Designing a nanobody against a DUF4388 protein

A tyrosine, next in sequence to a cysteine at the end of a helix, marks this site on a DUF4388 domain-containing protein from Nitrospirota. The binder is a nanobody, and numbering is sequential along each chain. All structures and binding outcomes here come from computation, not measurement.

Target: MAVLKVFADVLQDFHEKKKNGALYVSVAVASENLIRFYFRDGEIYHLSYGATADRECLDILDCYDLDKAVYFDGMKSAVASSTLPRTRDLISAIRRTGKNVFID

Starting nanobody: QVQLVETGGGLVQAGGSLRLSCATSGFISGIINTGWYRQAPGKERELVASILSSGLAMYADSVKGRFTISRDNAKNTISLEMNSLKPDDTAVYYCNIRQGRFGGITNWGQGTQVTVSS

The predicted pose of the binder on its target:
């Protein structure tokens, strides 16, 4: 049953609980791709959107409203690390956007 | 300050085509996204198409396959090619520019009317 939540709160919860897995997020404007957040011990180590990764995914997060999110426990990326901002800083930036998601 | 001026709107029959242009001027720095939105009377402004500074384009489902966004950095213009127009495309079309990530600045044009008759 999907529940509307503040997106930054979802990310904060995953960070605090040290989740290992992937959060798949749809963009509210029609899109063929999903934003995928990969967590290792609560740290976001990779973002993807189709063939696009990390830095450009930050622009997508900034510019577009989100719709639904689904979490896949234990799912890993082939990419082991990235140049993303620290997870706490990323969550803080996302909180300023006020975005919401429907999550199960 | 960035100034945005839309041109190319007008009255067209269903099935027709229009090309909108957005001229940008003034100080332009840190653009992350440019796009076209539309607003019909009594409705919320909705995204039609946008293009990231990288060139990644995103389209609303209602216009996909019919509209094409493009950017010409040499001319500081953003264009929207609109084909196979439908009466439901009738709206005021606004271009916008977003500068700076997460809490950056958004600038809007004054808008241009597109009216599609049956």
């Amino acid at each position: 049953m999907a529940v509307l939540k503040v997106f930054a709160d979802v990310l904060q919860d995953f960070h605090e609980k040290k989740k290992n897995g992937a959060l798949y997020v749809s963009v509210a404007v029609a899109s063929e791709n999903l934003i995928r957040f990969y967590f290792r011990d609560g740290e976001i180590y990779h973002l993807s959107y189709g063939a696009t990764a990390d830095r450009e995914c930050l622009d997508i997060l900034d510019c577009y409203d989100l719709d639904k999110a689904v979490y896949f426990d234990g799912m890993k990326s082939a990419v082991a690390s990235s140049t993303l901002p620290r997870t706490r800083d990323l969550i803080s930036a996302i909180r300023r956007t006020g975005k919401n998601v429907f999550i199960d | 300050q960035v100034q945005l001026v839309e041109t190319g709107g007008g009255l067209v029959q269903a099935g027709g085509s229009l090309r909108l242009s957005c001229a940008t001027s003034g100080f332009i720095s840190g653009i992350i996204n440019t796009g076209w939105y539309r607003q019909a009377p009594g409705k919320e402004r909705e995204l039609v198409a946008s293009i990231l500074s990288s060139g990644l384009a995103m389209y609303a489902d209602s216009v996909k396959g019919r509209f094409t966004i493009s950017r010409d950095n040499a001319k500081n213009t953003i264009s929207l090619e609109m084909n196979s127009l439908k009466p439901d495309d009738t709206a005021v079309y606004y271009c916008n520019i977003r500068q700076g990530r997460f809490g950056g600045i958004t600038n809007w044009g004054q808008g241009t009317q597109v009216t599609v008759s049956s």

The starting design is the first baseline, and each variant is compared with the best design so far.

Problem: What does F102L+G103L do in CDR3?

Solution: It is predicted to weaken binding. Binder F102 lies against target L58, D62, A93, I94 and T97, while G103 has no steady partner. The variant cannot be placed reliably. Losing the broad ring may matter, but so may the bulk added beside it.

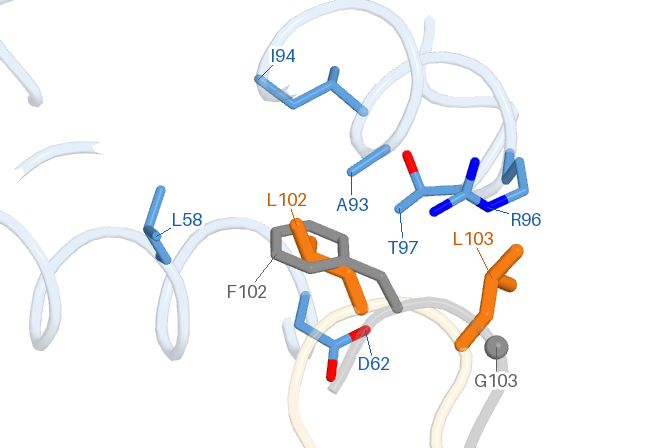
F102L+G103L near target L58, D62, A93, I94 and T97, with old side chains gray, new ones orange and target residues blue. Here and below, any dashes link polar atoms that lie close in one sampled model; only those that persist from model to model count as bonds in the text.

Problem: How does I32L fare in CDR1?

Solution: It is predicted to be harmful. Binder I32 rests on target C63, and leucine leaves the binding position uncertain. The two side chains are equal in size, so branching may matter.

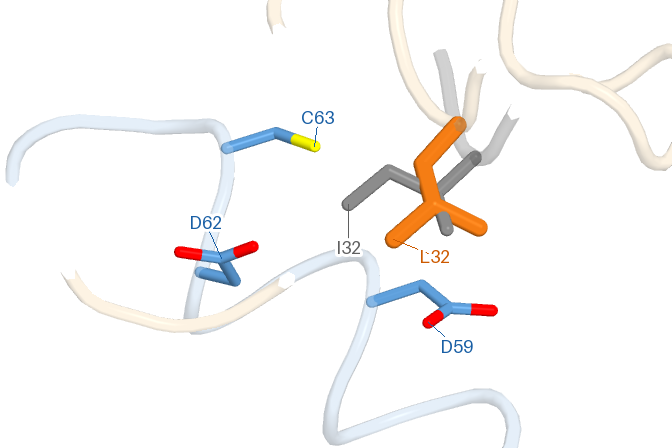
I32L near target D59, D62 and C63.

Problem: What follows from R101N+G103A in CDR3?

Solution: The pair is predicted to strengthen binding and becomes the baseline. Binder R101 forms a salt bridge with target D59 but sits near the like-charged R55. N101 gives up both for a backbone hydrogen bond to target D62, which A103 grazes. Binder I32 and F102 also extend their packing. Relieved repulsion or a stiffer loop could contribute.

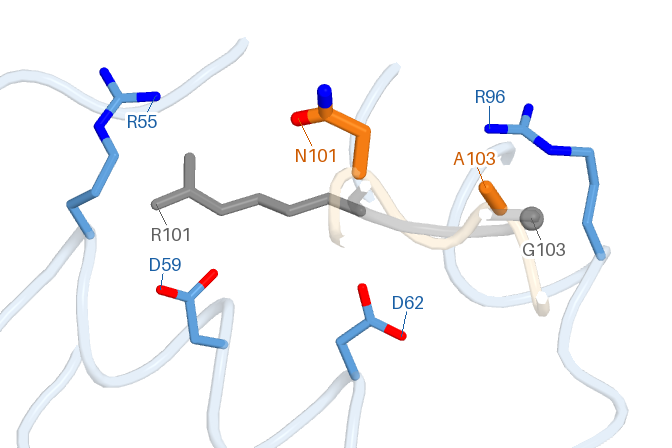
R101N+G103A near target R55, D59, D62 and R96.

Problem: What about I32K+N33Y+R98I, across CDR1 and CDR3?

Solution: The combination is predicted to be harmless but no better, so the baseline stays. Binder K32 forms salt bridges with target D59 and D62, and Y33 packs against target Y64 where N33 makes a hydrogen bond. I98, however, loses arginine's bonds to target D62. Gains and losses may cancel.

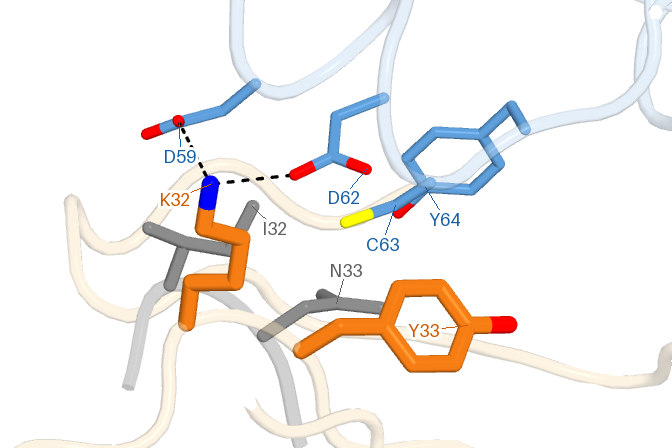
I32K+N33Y near target D59, D62, C63 and Y64.

Problem: What does N33F do alone?

Solution: It is predicted to be helpful and is carried forward. Binder F33 keeps the contact with target C63 and trades the hydrogen bond to Y64 for packing. Binder L52 now reaches both residues, although R98 loses its bonds to target D62. A nonpolar ring seems to suit this cysteine and tyrosine surface.

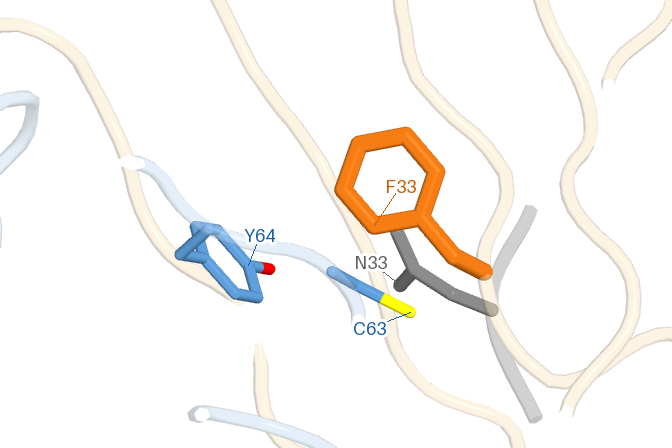
N33F beside target C63 and Y64.

Problem: How does I28L+F33M+T106D compare?

Solution: It is predicted to weaken binding sharply. Binder M33 still touches target C63 and Y64, while positions 28 in CDR1 and 106 in CDR3 have no steady contact before or after. Losing the ring is one possible cause, but the contacts do not explain so large a drop.

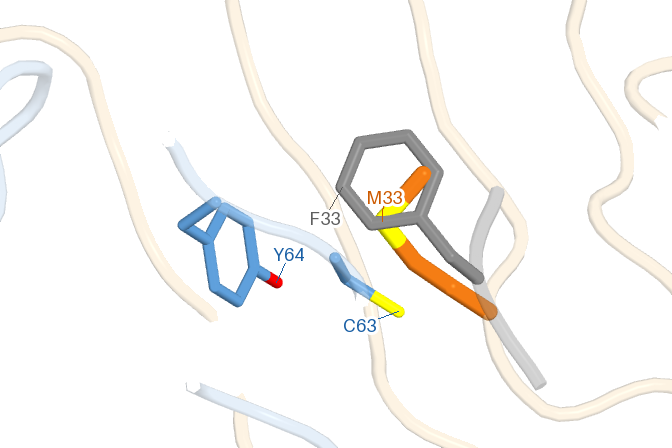
F33M beside target C63 and Y64.

Problem: What comes of T34M+S53R+N101K, with an edit in each CDR?

Solution: Predicted binding strengthens, making this the new baseline. Binder S53 only brushes target D59, whereas R53 forms a salt bridge with it. K101 loses the backbone bond to target D62, position 34 stays out of contact, and binder A103 gains packing against target R96. The salt bridge is a plausible contributor, though no variant isolates it.

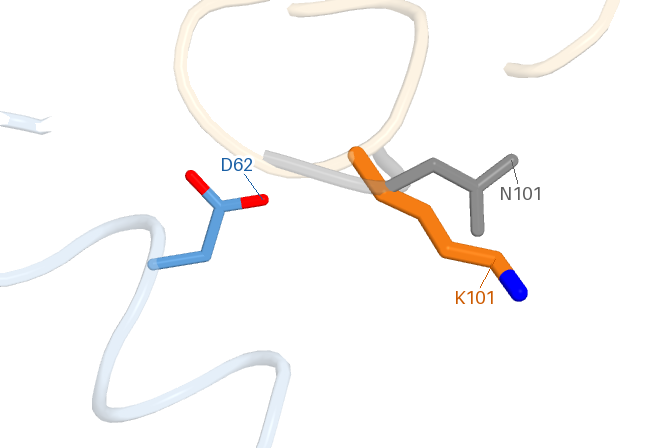
N101K near target D62.

Problem: What is the effect of L52W+F102N?

Solution: It is predicted to be very harmful. Binder L52, in CDR2, sits against target D59, C63 and Y64, and F102 covers a largely nonpolar patch. No dependable complex emerges. Tryptophan may crowd the first spot, and polar asparagine may leave the second poorly covered.

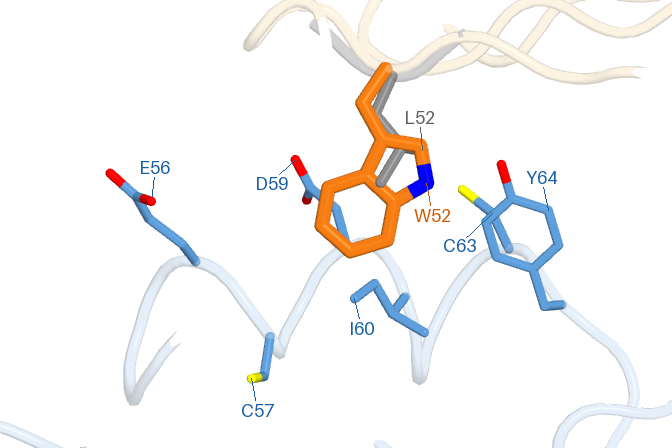
L52W, with the variant laid onto the earlier design's pose, near target D59, I60, C63 and Y64.

Problem: Does S29G in CDR1 matter?

Solution: It is predicted to be harmless and is not kept. Neither serine nor glycine makes steady contact with the target, and small contact gains elsewhere bring no clear benefit.

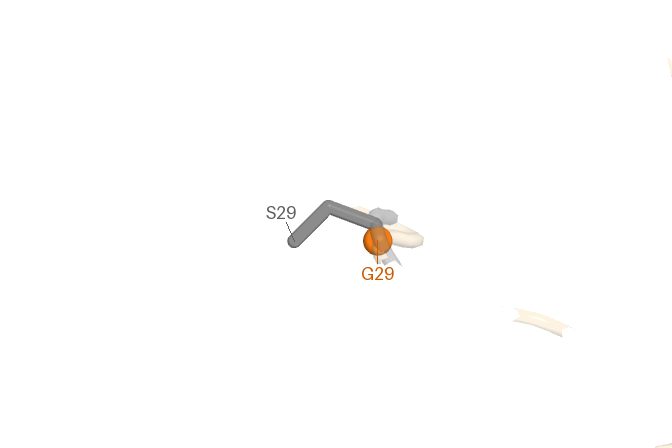
S29G, with no target residue close enough to be drawn.

Problem: What happens with F33W?

Solution: Predicted binding weakens greatly. Binder W33 still packs against target C63 and Y64 and even adds a hydrogen bond to Y64. Yet binder L47 loses target Y64, R53 loses its salt bridge and F102 loses target L58. The larger ring probably pushes the surrounding interface out of place.

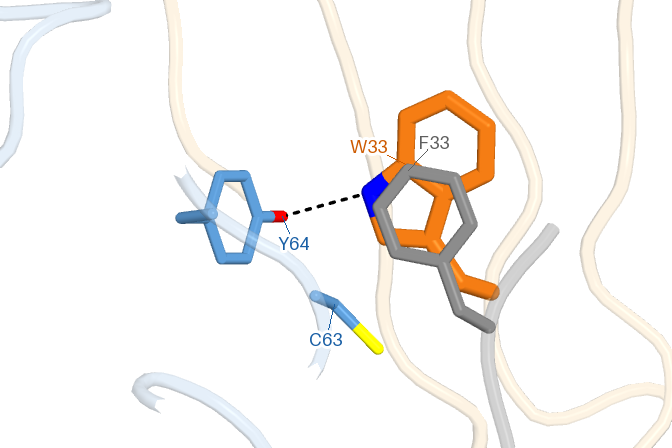
F33W beside target C63 and Y64.

Problem: How does F33V+F102G fare?

Solution: It is predicted to be strongly harmful. The binder loses both the ring on target C63 and Y64 and the ring between the helices carrying L58 and I94, and its position becomes uncertain. Much smaller residues presumably leave these surfaces bare, though the two effects cannot be separated.

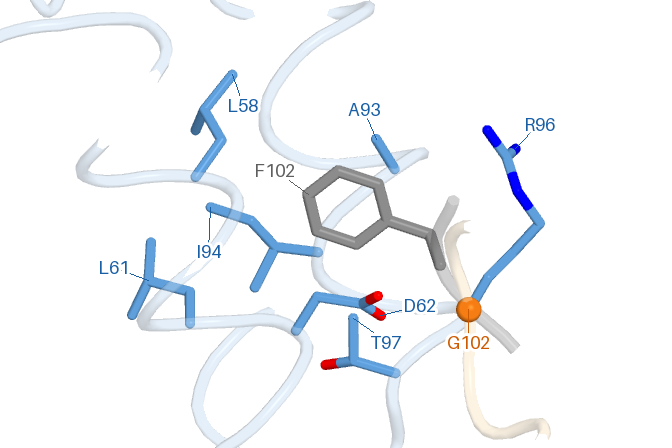
F102G near target L58, L61, D62, A93, I94 and T97.

Problem: What does I28L do by itself?

Solution: It leaves predicted binding about the same, and the baseline stands. Neither side chain holds a contact with the target. This suggests that the earlier drop with I28L+F33M+T106D owes more to the other edits.

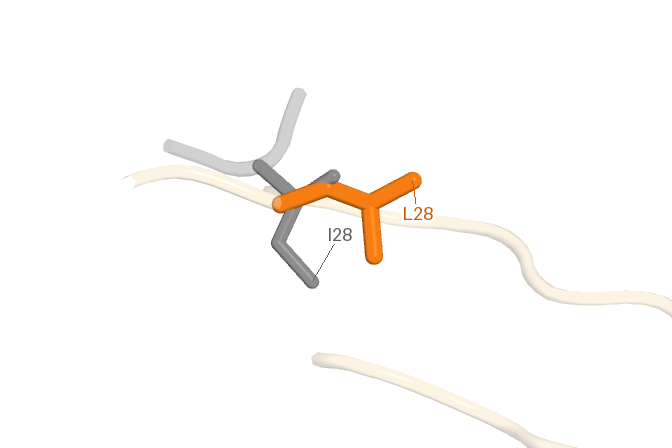
I28L, with no target residue near enough to show.

Problem: What results from L52F+F102Y?

Solution: The pair is predicted to weaken binding severely, and no trustworthy arrangement is found. Phenylalanine may be too bulky for binder L52's place against target C63 and Y64. Tyrosine keeps the ring at binder position 102 but brings a hydroxyl to a mostly nonpolar patch. Either could be responsible.

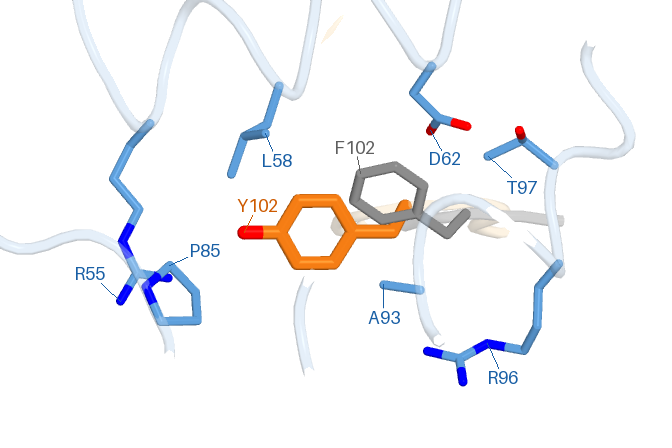
F102Y near target L58, D62, A93 and T97.

Problem: How about F33M+R53S+K101R?

Solution: This variant is predicted to be harmful. Binder M33 keeps target C63 but loses Y64, and S53 gives up the salt bridge to target D59. R101, unlike the barely engaged lysine, pairs with D59 and touches target L58 and the R55 backbone, but it also nears R55's positive charge. The new contacts apparently do not offset these costs.

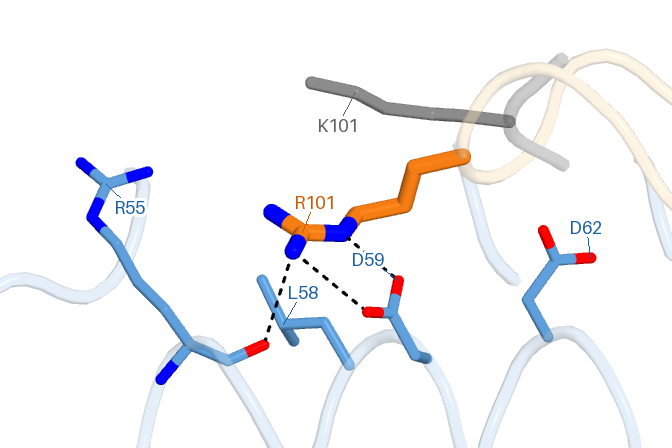
K101R near target R55, L58, D59 and D62.

Problem: What does S50Q+L52M do in CDR2?

Solution: It is predicted to be very harmful. Binder S50 hydrogen-bonds to target Y64, with L52 packed alongside, and the variant has no convincing docked position. Longer side chains may not fit so close to the tyrosine.

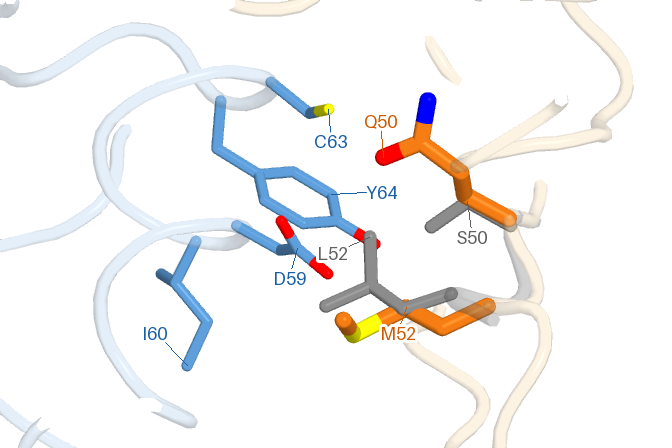
S50Q+L52M, with the variant laid onto the earlier design's pose, near target D59, I60, C63 and Y64.

Problem: What follows from I32V+L56I+R98L?

Solution: Predicted binding falls steeply. Binder V32 keeps target C63, but I56 in CDR2 leaves target Y49 and I60 for T52, and L98 loses arginine's hydrogen bond to the C63 backbone. Binder F102 also slips from target L58, A93 and I94, suggesting a wider disturbance.

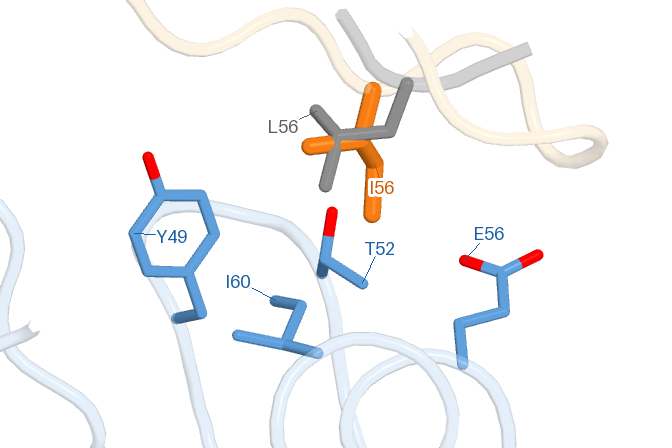
L56I near target Y49, T52, E56 and I60.

The best design overall is the baseline reached with T34M+S53R+N101K. It differs from the start by N33F+T34M+S53R+R101K+G103A and is predicted to bind far better, with a confidently modelled interface.

Final nanobody: QVQLVETGGGLVQAGGSLRLSCATSGFISGIIFMGWYRQAPGKERELVASILRSGLAMYADSVKGRFTISRDNAKNTISLEMNSLKPDDTAVYYCNIRQGKFAGITNWGQGTQVTVSS

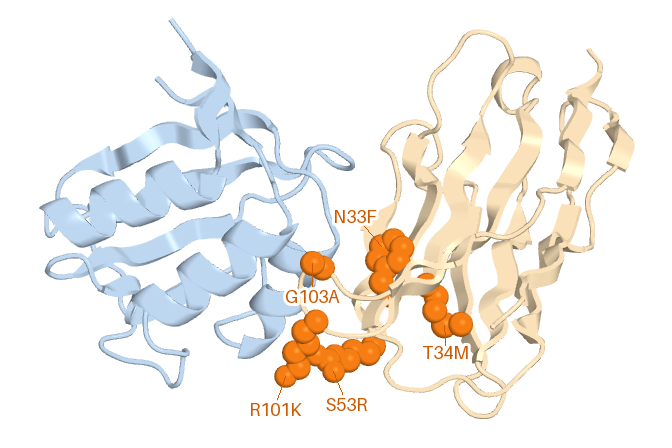
The final complex, with the target pale blue, the binder pale orange and side chains that differ from the start as orange spheres.

The predictions favor a binder that fits closely around target C63 and Y64, with isoleucine at 32, phenylalanine at 33, a small hydrogen-bonding serine at 50 and leucine at 52. They also favor F102 on the patch around target L58, L61, A93 and I94, and L56 against target Y49 and I60. Binder R53 pairs with target D59 and R98 bonds to the C63 backbone, while framework L47, D61 and K64, together with M58, extend the interface toward the target loop from V29 to E32.

The predictions argue most directly against tryptophan at binder position 33 and leucine at 32. Replacing L52 or F102, or placing arginine at 101 near target R55, also looks unfavorable, though that evidence comes only from combined edits.